Scientist: The target is a gamma-glutamylcyclotransferase family protein from Confluentibacter, with this sequence: MGFLFVYGTLMHTANNGVSRFLRAHSEFVGDAYIYGRLYDLGDYPGAVPSGDASERVYGHVFKVMDADAVFKVLDDYEGIGDGDPHVYAYVRRSVTAYLGDGTEVSTWFYAYHFPTDALRLIPSGRYLNT

The starting minibinder is: SPLTLAEMERVLKELRRKSEEALKKANEENRRRLAEIFAEIDEAQRLVEAAKGGGERRISAVREIVYDIMVLVHDVNRRVREQ

Predicted starting complex, target first:
């Protein structure tokens, strides 16, 4: 079994087909953050990890059941394939997530992989899906 | 590190392939988006070719266009998955 940190369209409050699939195959663990930077890409966000402890991305941790099968679906949702790595906007990486009670959890998350120089930073680290 | 012209050529070919796969599943709205993306890829391929032997300012301008297309292809593939 594996843990997943989500910060955008897969969050517990989201209501799309893939977010519902995730919830049906996982247990919601709680609110959490990682050290990272969050960027606004219009209809969806992108996060990158950061070594700067003042930079946080807030989201949710899920405990994923049947991890291999579920991550195959999620990787496809995020557009990850086996071709030239330059063309994939996201890569699944390992990161430490911090729960509200201080618990540290090693999680997977989908890190944005394209250049961020021209992207709008979300200073709060919180993606607001309206 | 920034994409080289050779990498841009390779990326544009892969972006076309991804877009062709998306086209097989696209509804009418997303087919229109893909038509625009194919036109952008065509133009970017011409610009990459024209930038060979050019200065860094010209190469950098083309690189920004290639990055924009990478985002457009990701966006339309996401829309096709969610249609």

All structures and binding effects here are computed rather than measured, and may be mistaken.

What does Glu21Lys/Met70Ile/His74Asn do to the binder?

Colleague: Binder Glu21, in helix 1, has no stable contact. In helix 3, Met70 rests on target Phe114, and His74 on target Tyr44, Ala89 and Tyr90. Predicted binding is greatly reduced. The variant cannot be placed reliably, and no single replacement can be blamed.

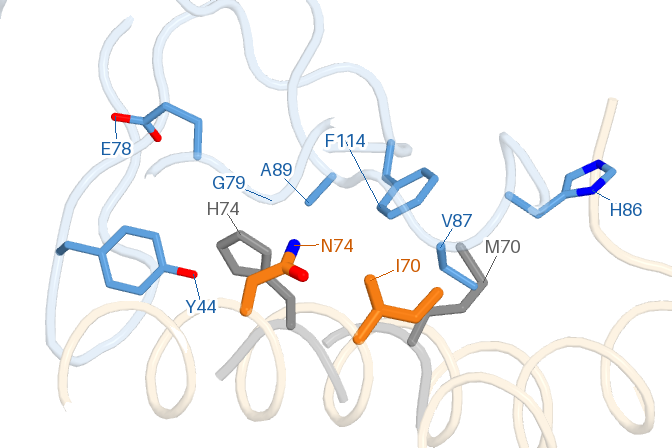
His74Asn and Met70Ile, with old side chains gray and new ones orange, beside target Tyr44, Ala89 and Phe114 in blue. Each close-up shows one of several predicted models, with close polar atoms joined by dashes; a bond that most other predictions lack is treated as absent in the text.

Scientist: What about Glu40Lys?

Colleague: Binder Glu40, in helix 2, makes no lasting target contact. Predicted binding is improved, and this variant becomes the parent sequence. Lysine makes no lasting contact either, so the contacts don't explain the gain.

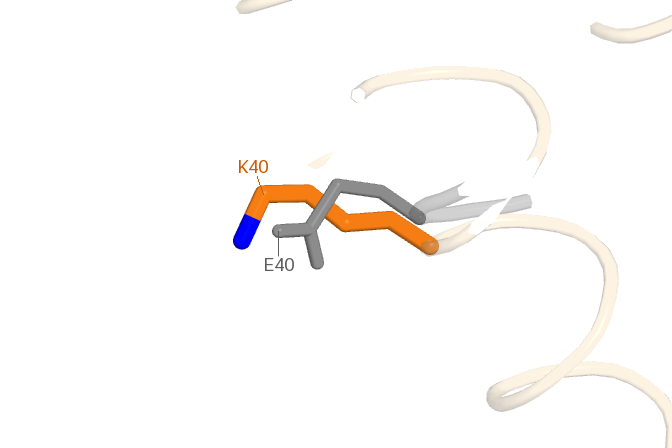
Glu40Lys, with no target residue near enough to draw.

Scientist: And Glu7Leu, in helix 1?

Colleague: Binder Glu7 lies against target His86. The variant ranks worse. Leucine keeps that contact, but binder Val11 loses its own with the histidine. A polar side chain may suit this spot better.

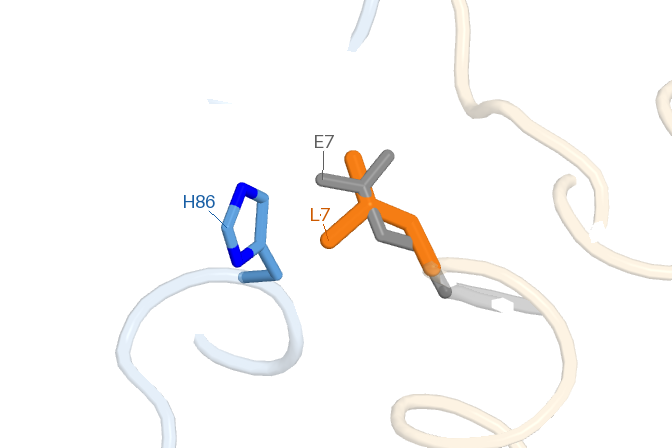
Glu7Leu beside target His86.

Scientist: How does Tyr67Phe/His74Asn/Asp75Gly fare?

Colleague: Along helix 3, binder Tyr67 meets target Pro115, His74 meets target Tyr44, Ala89 and Tyr90, and Asp75 touches and hydrogen-bonds to target Tyr44. Predicted affinity falls sharply. Phenylalanine still reaches Pro115, asparagine touches Ala89, and both asparagine and the glycine backbone bond to Tyr44. Binder Glu7 loses target His86, but the cause of the drop is unclear.

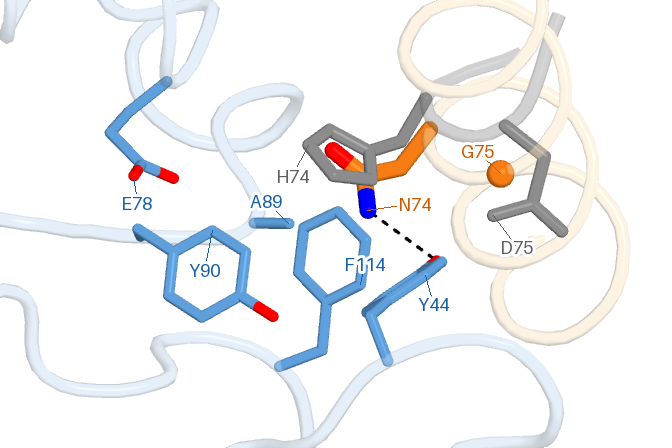
His74Asn and Asp75Gly near target Tyr44, Ala89 and Tyr90.

Scientist: What does His74Asn do alone?

Colleague: It removes the ring lying against target Tyr44, Ala89 and Tyr90. Predicted binding is essentially unchanged, and the parent sequence stays. Asparagine keeps Ala89 and hydrogen-bonds to Tyr44, perhaps offsetting lost packing, including that of binder Asp75 against Tyr44.

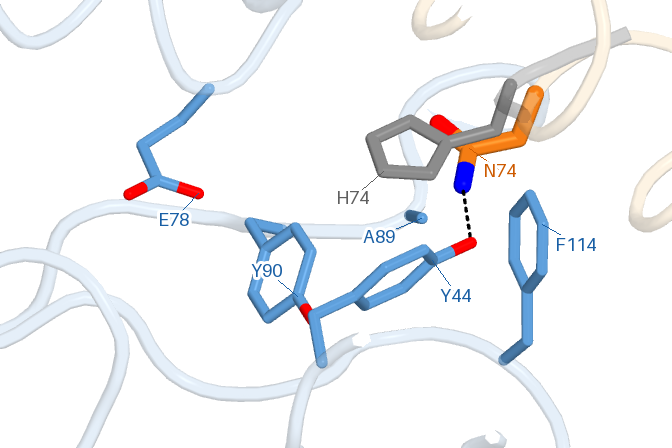
His74Asn with target Tyr44, Ala89 and Tyr90.

Scientist: And the pair Tyr67Phe/His74Asn?

Colleague: This also alters the tyrosine on target Pro115. The predicted effect is strongly negative, with no dependable binding arrangement. Since His74Asn alone is tolerated, losing the tyrosine hydroxyl is the likely cause, by itself or in combination.

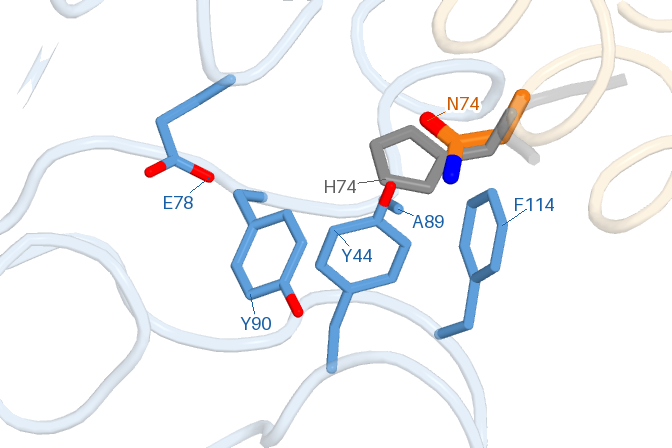
His74Asn from the paired variant, near target Tyr44, Ala89 and Tyr90.

Scientist: What happens with Arg78Lys/Arg81Ser/Glu82Gln, further along helix 3?

Colleague: Binder Arg78 lies on target Tyr44 and hydrogen-bonds to target Tyr77. Binder Arg81 bonds to the target backbone at Asp76 and Tyr77, while binder Glu82 grazes Tyr77. The variant ranks far worse and has no reliable placement. Shorter side chains may fail to reproduce the arginines' hydrogen bonds, though the replacements aren't separated.

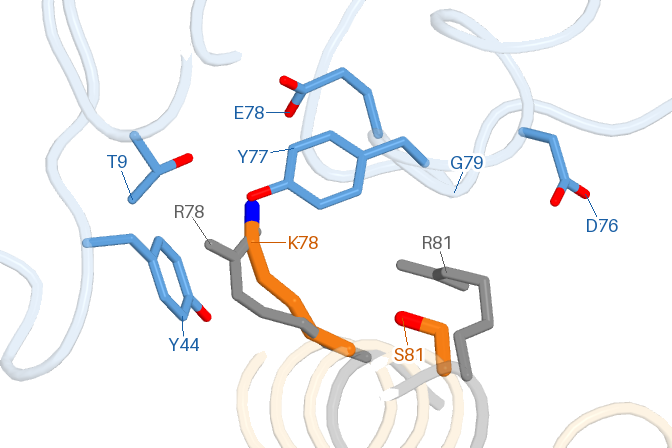
Arg78Lys and Arg81Ser near target Tyr44, Asp76 and Tyr77.

Scientist: What about Val11His/Asp75Thr/Arg78Ile?

Colleague: Binder Val11, in helix 1, touches target His86 and Val87. Binder Asp75 and Arg78 both engage target Tyr44, the arginine also reaching Tyr77. The combination is predicted to be very damaging, and its placement is uncertain. Losing Arg78 is a suspect shared with the previous variant, but neither isolates it.

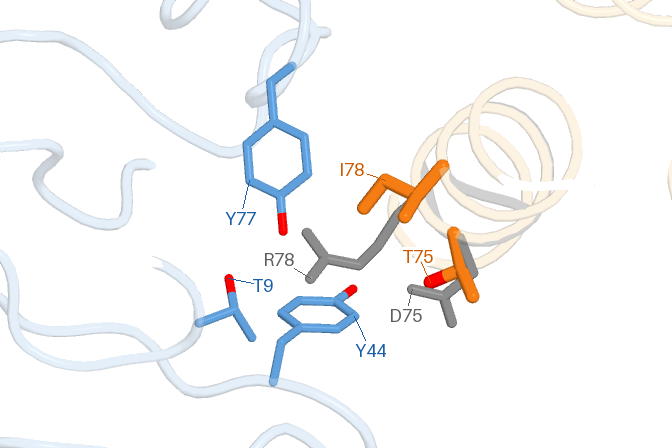
Arg78Ile and Asp75Thr, overlaid on the earlier design's pose, with target Thr9, Tyr44 and Tyr77.

Scientist: Glu7Asp/Arg81Lys/Glu82Asp preserves each charge. How does it rank?

Colleague: The binder's Glu7 touches target His86, its Arg81 bonds to target Asp76 and Tyr77, and its Glu82 brushes Tyr77. Predicted affinity falls. Binder Asp7 hardly reaches His86, Lys81 keeps only the Asp76 backbone bond, and Asp82 still brushes Tyr77. Reach and hydrogen-bond geometry may matter beyond charge.

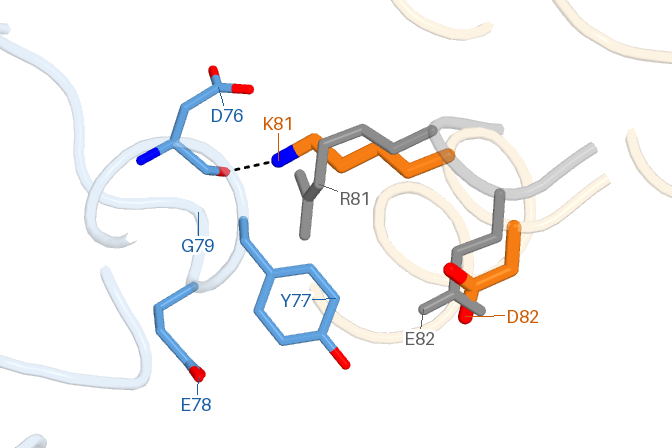
Arg81Lys and Glu82Asp beside target Asp76 and Tyr77.

Scientist: And Met70Ile/Asp75Gly?

Colleague: Binder Met70 rests on target Phe114, and binder Asp75 bonds to target Tyr44. Predicted affinity rises, and both replacements enter the parent sequence. Isoleucine touches target Val87, Ala89 and Phe114, while glycine only skims Tyr44. Binder Glu7 gains a hydrogen bond to target His86, binder Tyr67 gains Phe114, and binder Val71 shifts from Phe114 to target Leu41. Branched isoleucine may fit this nonpolar patch better, though neither replacement earns the credit alone.

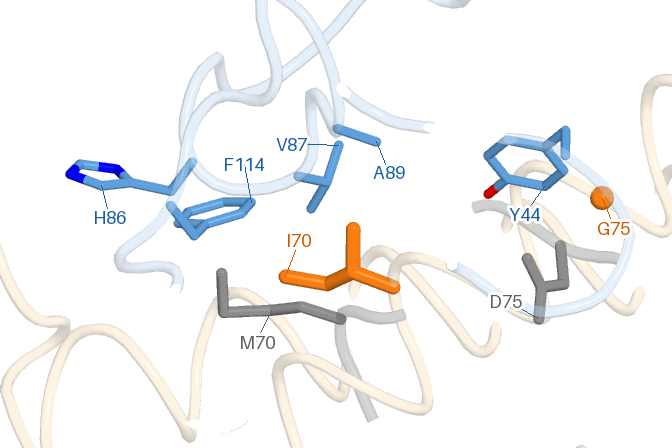
Met70Ile and Asp75Gly with target Tyr44, Val87, Ala89 and Phe114.

Scientist: What does Tyr67Phe do by itself?

Colleague: Binder Tyr67 now covers target Phe114 and Pro115. Predicted binding is reduced. Phenylalanine keeps both, but the binder's Glu7 loses its bond to target His86, its Ile70 loses target Ala89, and its Val71 loses target Leu41. The hydroxyl may help seat the binder, despite having no evident bonding partner on the target.

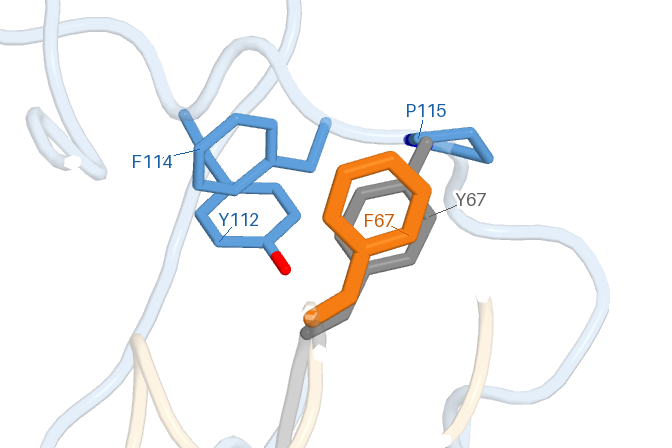
Tyr67Phe beside target Tyr112, Phe114 and Pro115.

Scientist: How about Glu82Phe?

Colleague: Binder Glu82 now hydrogen-bonds to the backbone of target Gly17. Predicted affinity falls steeply. Phenylalanine lies against target Gly17, Val18 and Tyr77, but its ring cannot make that bond, and the packing apparently doesn't compensate.

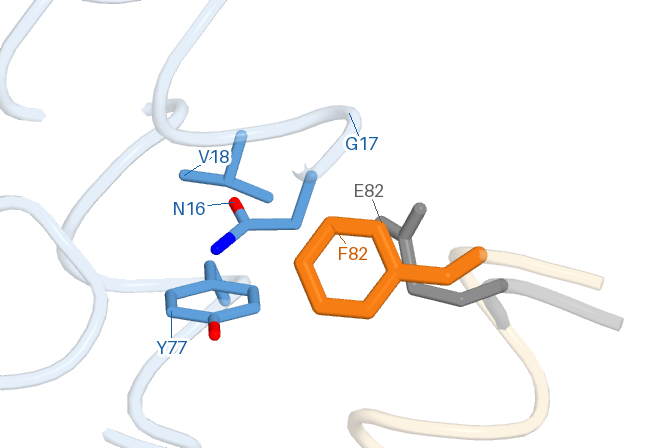
Glu82Phe near target Asn16, Gly17, Val18 and Tyr77.

Scientist: And Leu15His/His74Asn/Asn77Leu?

Colleague: Binder Leu15, in helix 1, touches target Val87. In helix 3, His74 meets target Tyr44, Glu78, Ala89 and Tyr90, while binder Asn77 has no stable contact. The combination is predicted to be advantageous and becomes the parent sequence. The new histidine lies against target Tyr88, asparagine makes only glancing contacts, and leucine makes no lasting ones. The backbone of binder Ser1 gains a bond to target His86, though binder Leu3 and Val11 lose that histidine. Ring packing on Tyr88 or leucine's preference for helices could help, but their effects aren't separated.

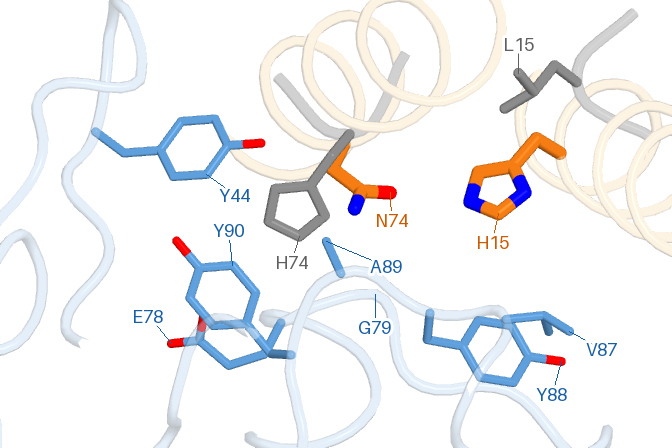
His74Asn and Leu15His with target Tyr44, Val87, Tyr88 and Ala89.

Scientist: What does Tyr67Phe do in this parent sequence?

Colleague: Binder Tyr67 still sits on target Phe114 and Pro115. The variant ranks far worse. The binder is modelled in a different position, with phenylalanine against target Gly17, Val18, Phe21, Val73 and Tyr77. This again suggests that the hydroxyl helps determine how the binder sits.

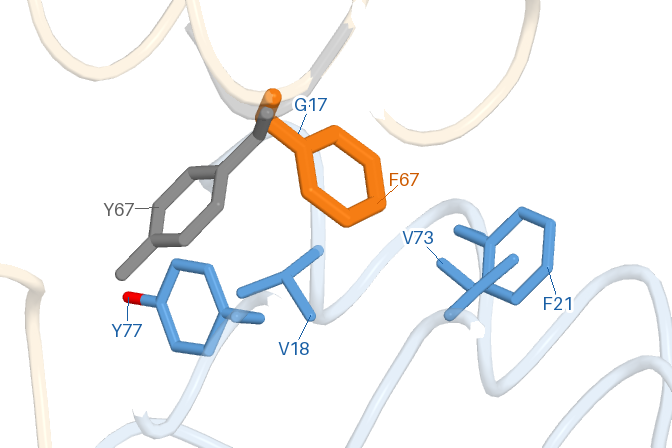
Tyr67Phe, with the old binder overlaid on the new pose, near target Gly17, Val18, Phe21, Val73 and Tyr77.

Scientist: And Glu21Lys alone?

Colleague: Binder Glu21 has no stable partner on the target. The replacement is predicted to be tolerated, ranking about the same, and isn't kept. Lysine finds no partner either, which probably explains the indifference, although binder Val71 loses its packing against target Tyr44.

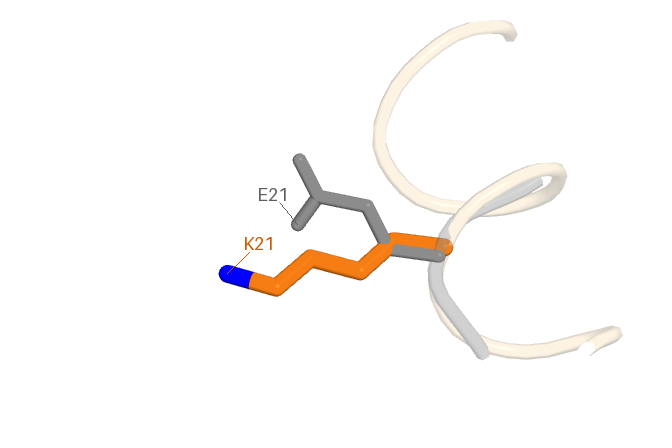
Glu21Lys, with no target residue close enough to show.

Scientist: What about Val11Phe?

Colleague: Binder Val11 rests against target Val87. Predicted binding is greatly reduced. Phenylalanine reaches target His86, Val87 and Phe114, and binder Arg10 gains a salt bridge to target Asp84, but binder Ser1 loses its bond to His86. The bulky ring may disturb the seating of helix 1 despite touching more of the target.

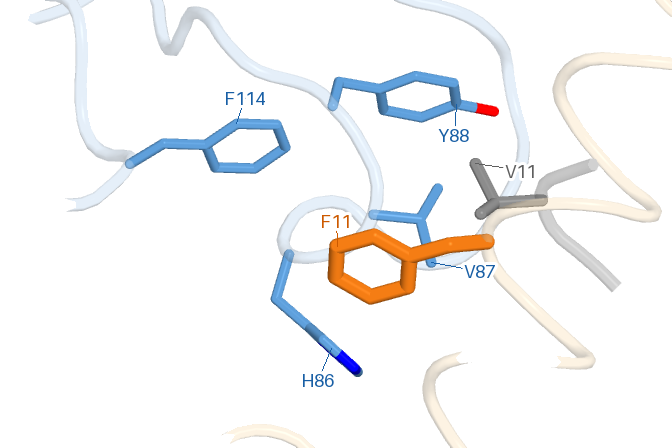
Val11Phe among target His86, Val87, Tyr88 and Phe114.

Scientist: Which design ranks best overall?

Colleague: The one carrying Leu15His/Glu40Lys/Met70Ile/His74Asn/Asp75Gly/Asn77Leu. It ranks far better than the start, and its interface is predicted with confidence. Its sequence is: SPLTLAEMERVLKEHRRKSEEALKKANEENRRRLAEIFAKIDEAQRLVEAAKGGGERRISAVREIVYDIIVLVNGVLRRVREQ

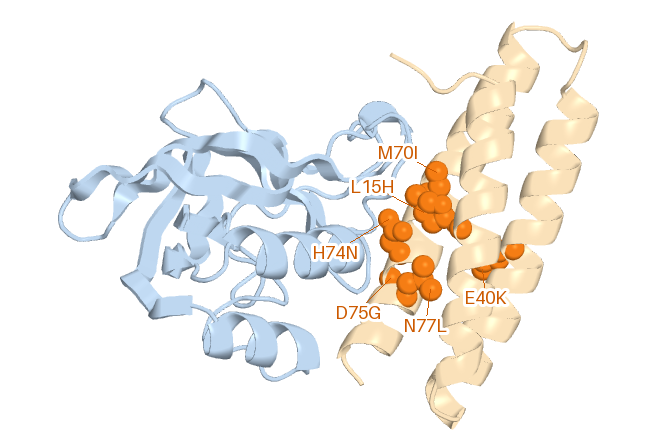
The whole final complex, with the target pale blue, the binder pale orange and side chains that differ from the start as orange spheres.

Scientist: What does this target want from a binder?

Colleague: The predictions favor an interface carried by helices 1 and 3. On helix 1, they favor glutamate at 7 for target His86 and compact valine at 11 for target Val87. On helix 3, they favor tyrosine at 67 and isoleucine at 70 around target Phe114, with valine at 71 against target Tyr44 and Tyr112. That isoleucine is supported only in combination, as are binder His15, Gly75 and Leu77. Position 74 accepts histidine or asparagine, and lysine at 40 is favored without a stable contact.

At the end of helix 3, the predictions favor long, charged side chains. Binder Arg78, Arg79 and Arg81 form salt bridges with target Glu78, Asp43 and Asp76 respectively, and binder Glu82 hydrogen-bonds to target Gly17 and Tyr77. They argue against shortening several of these together, against leucine at 7, and against phenylalanine at 11, 67 or 82, even where it adds contacts.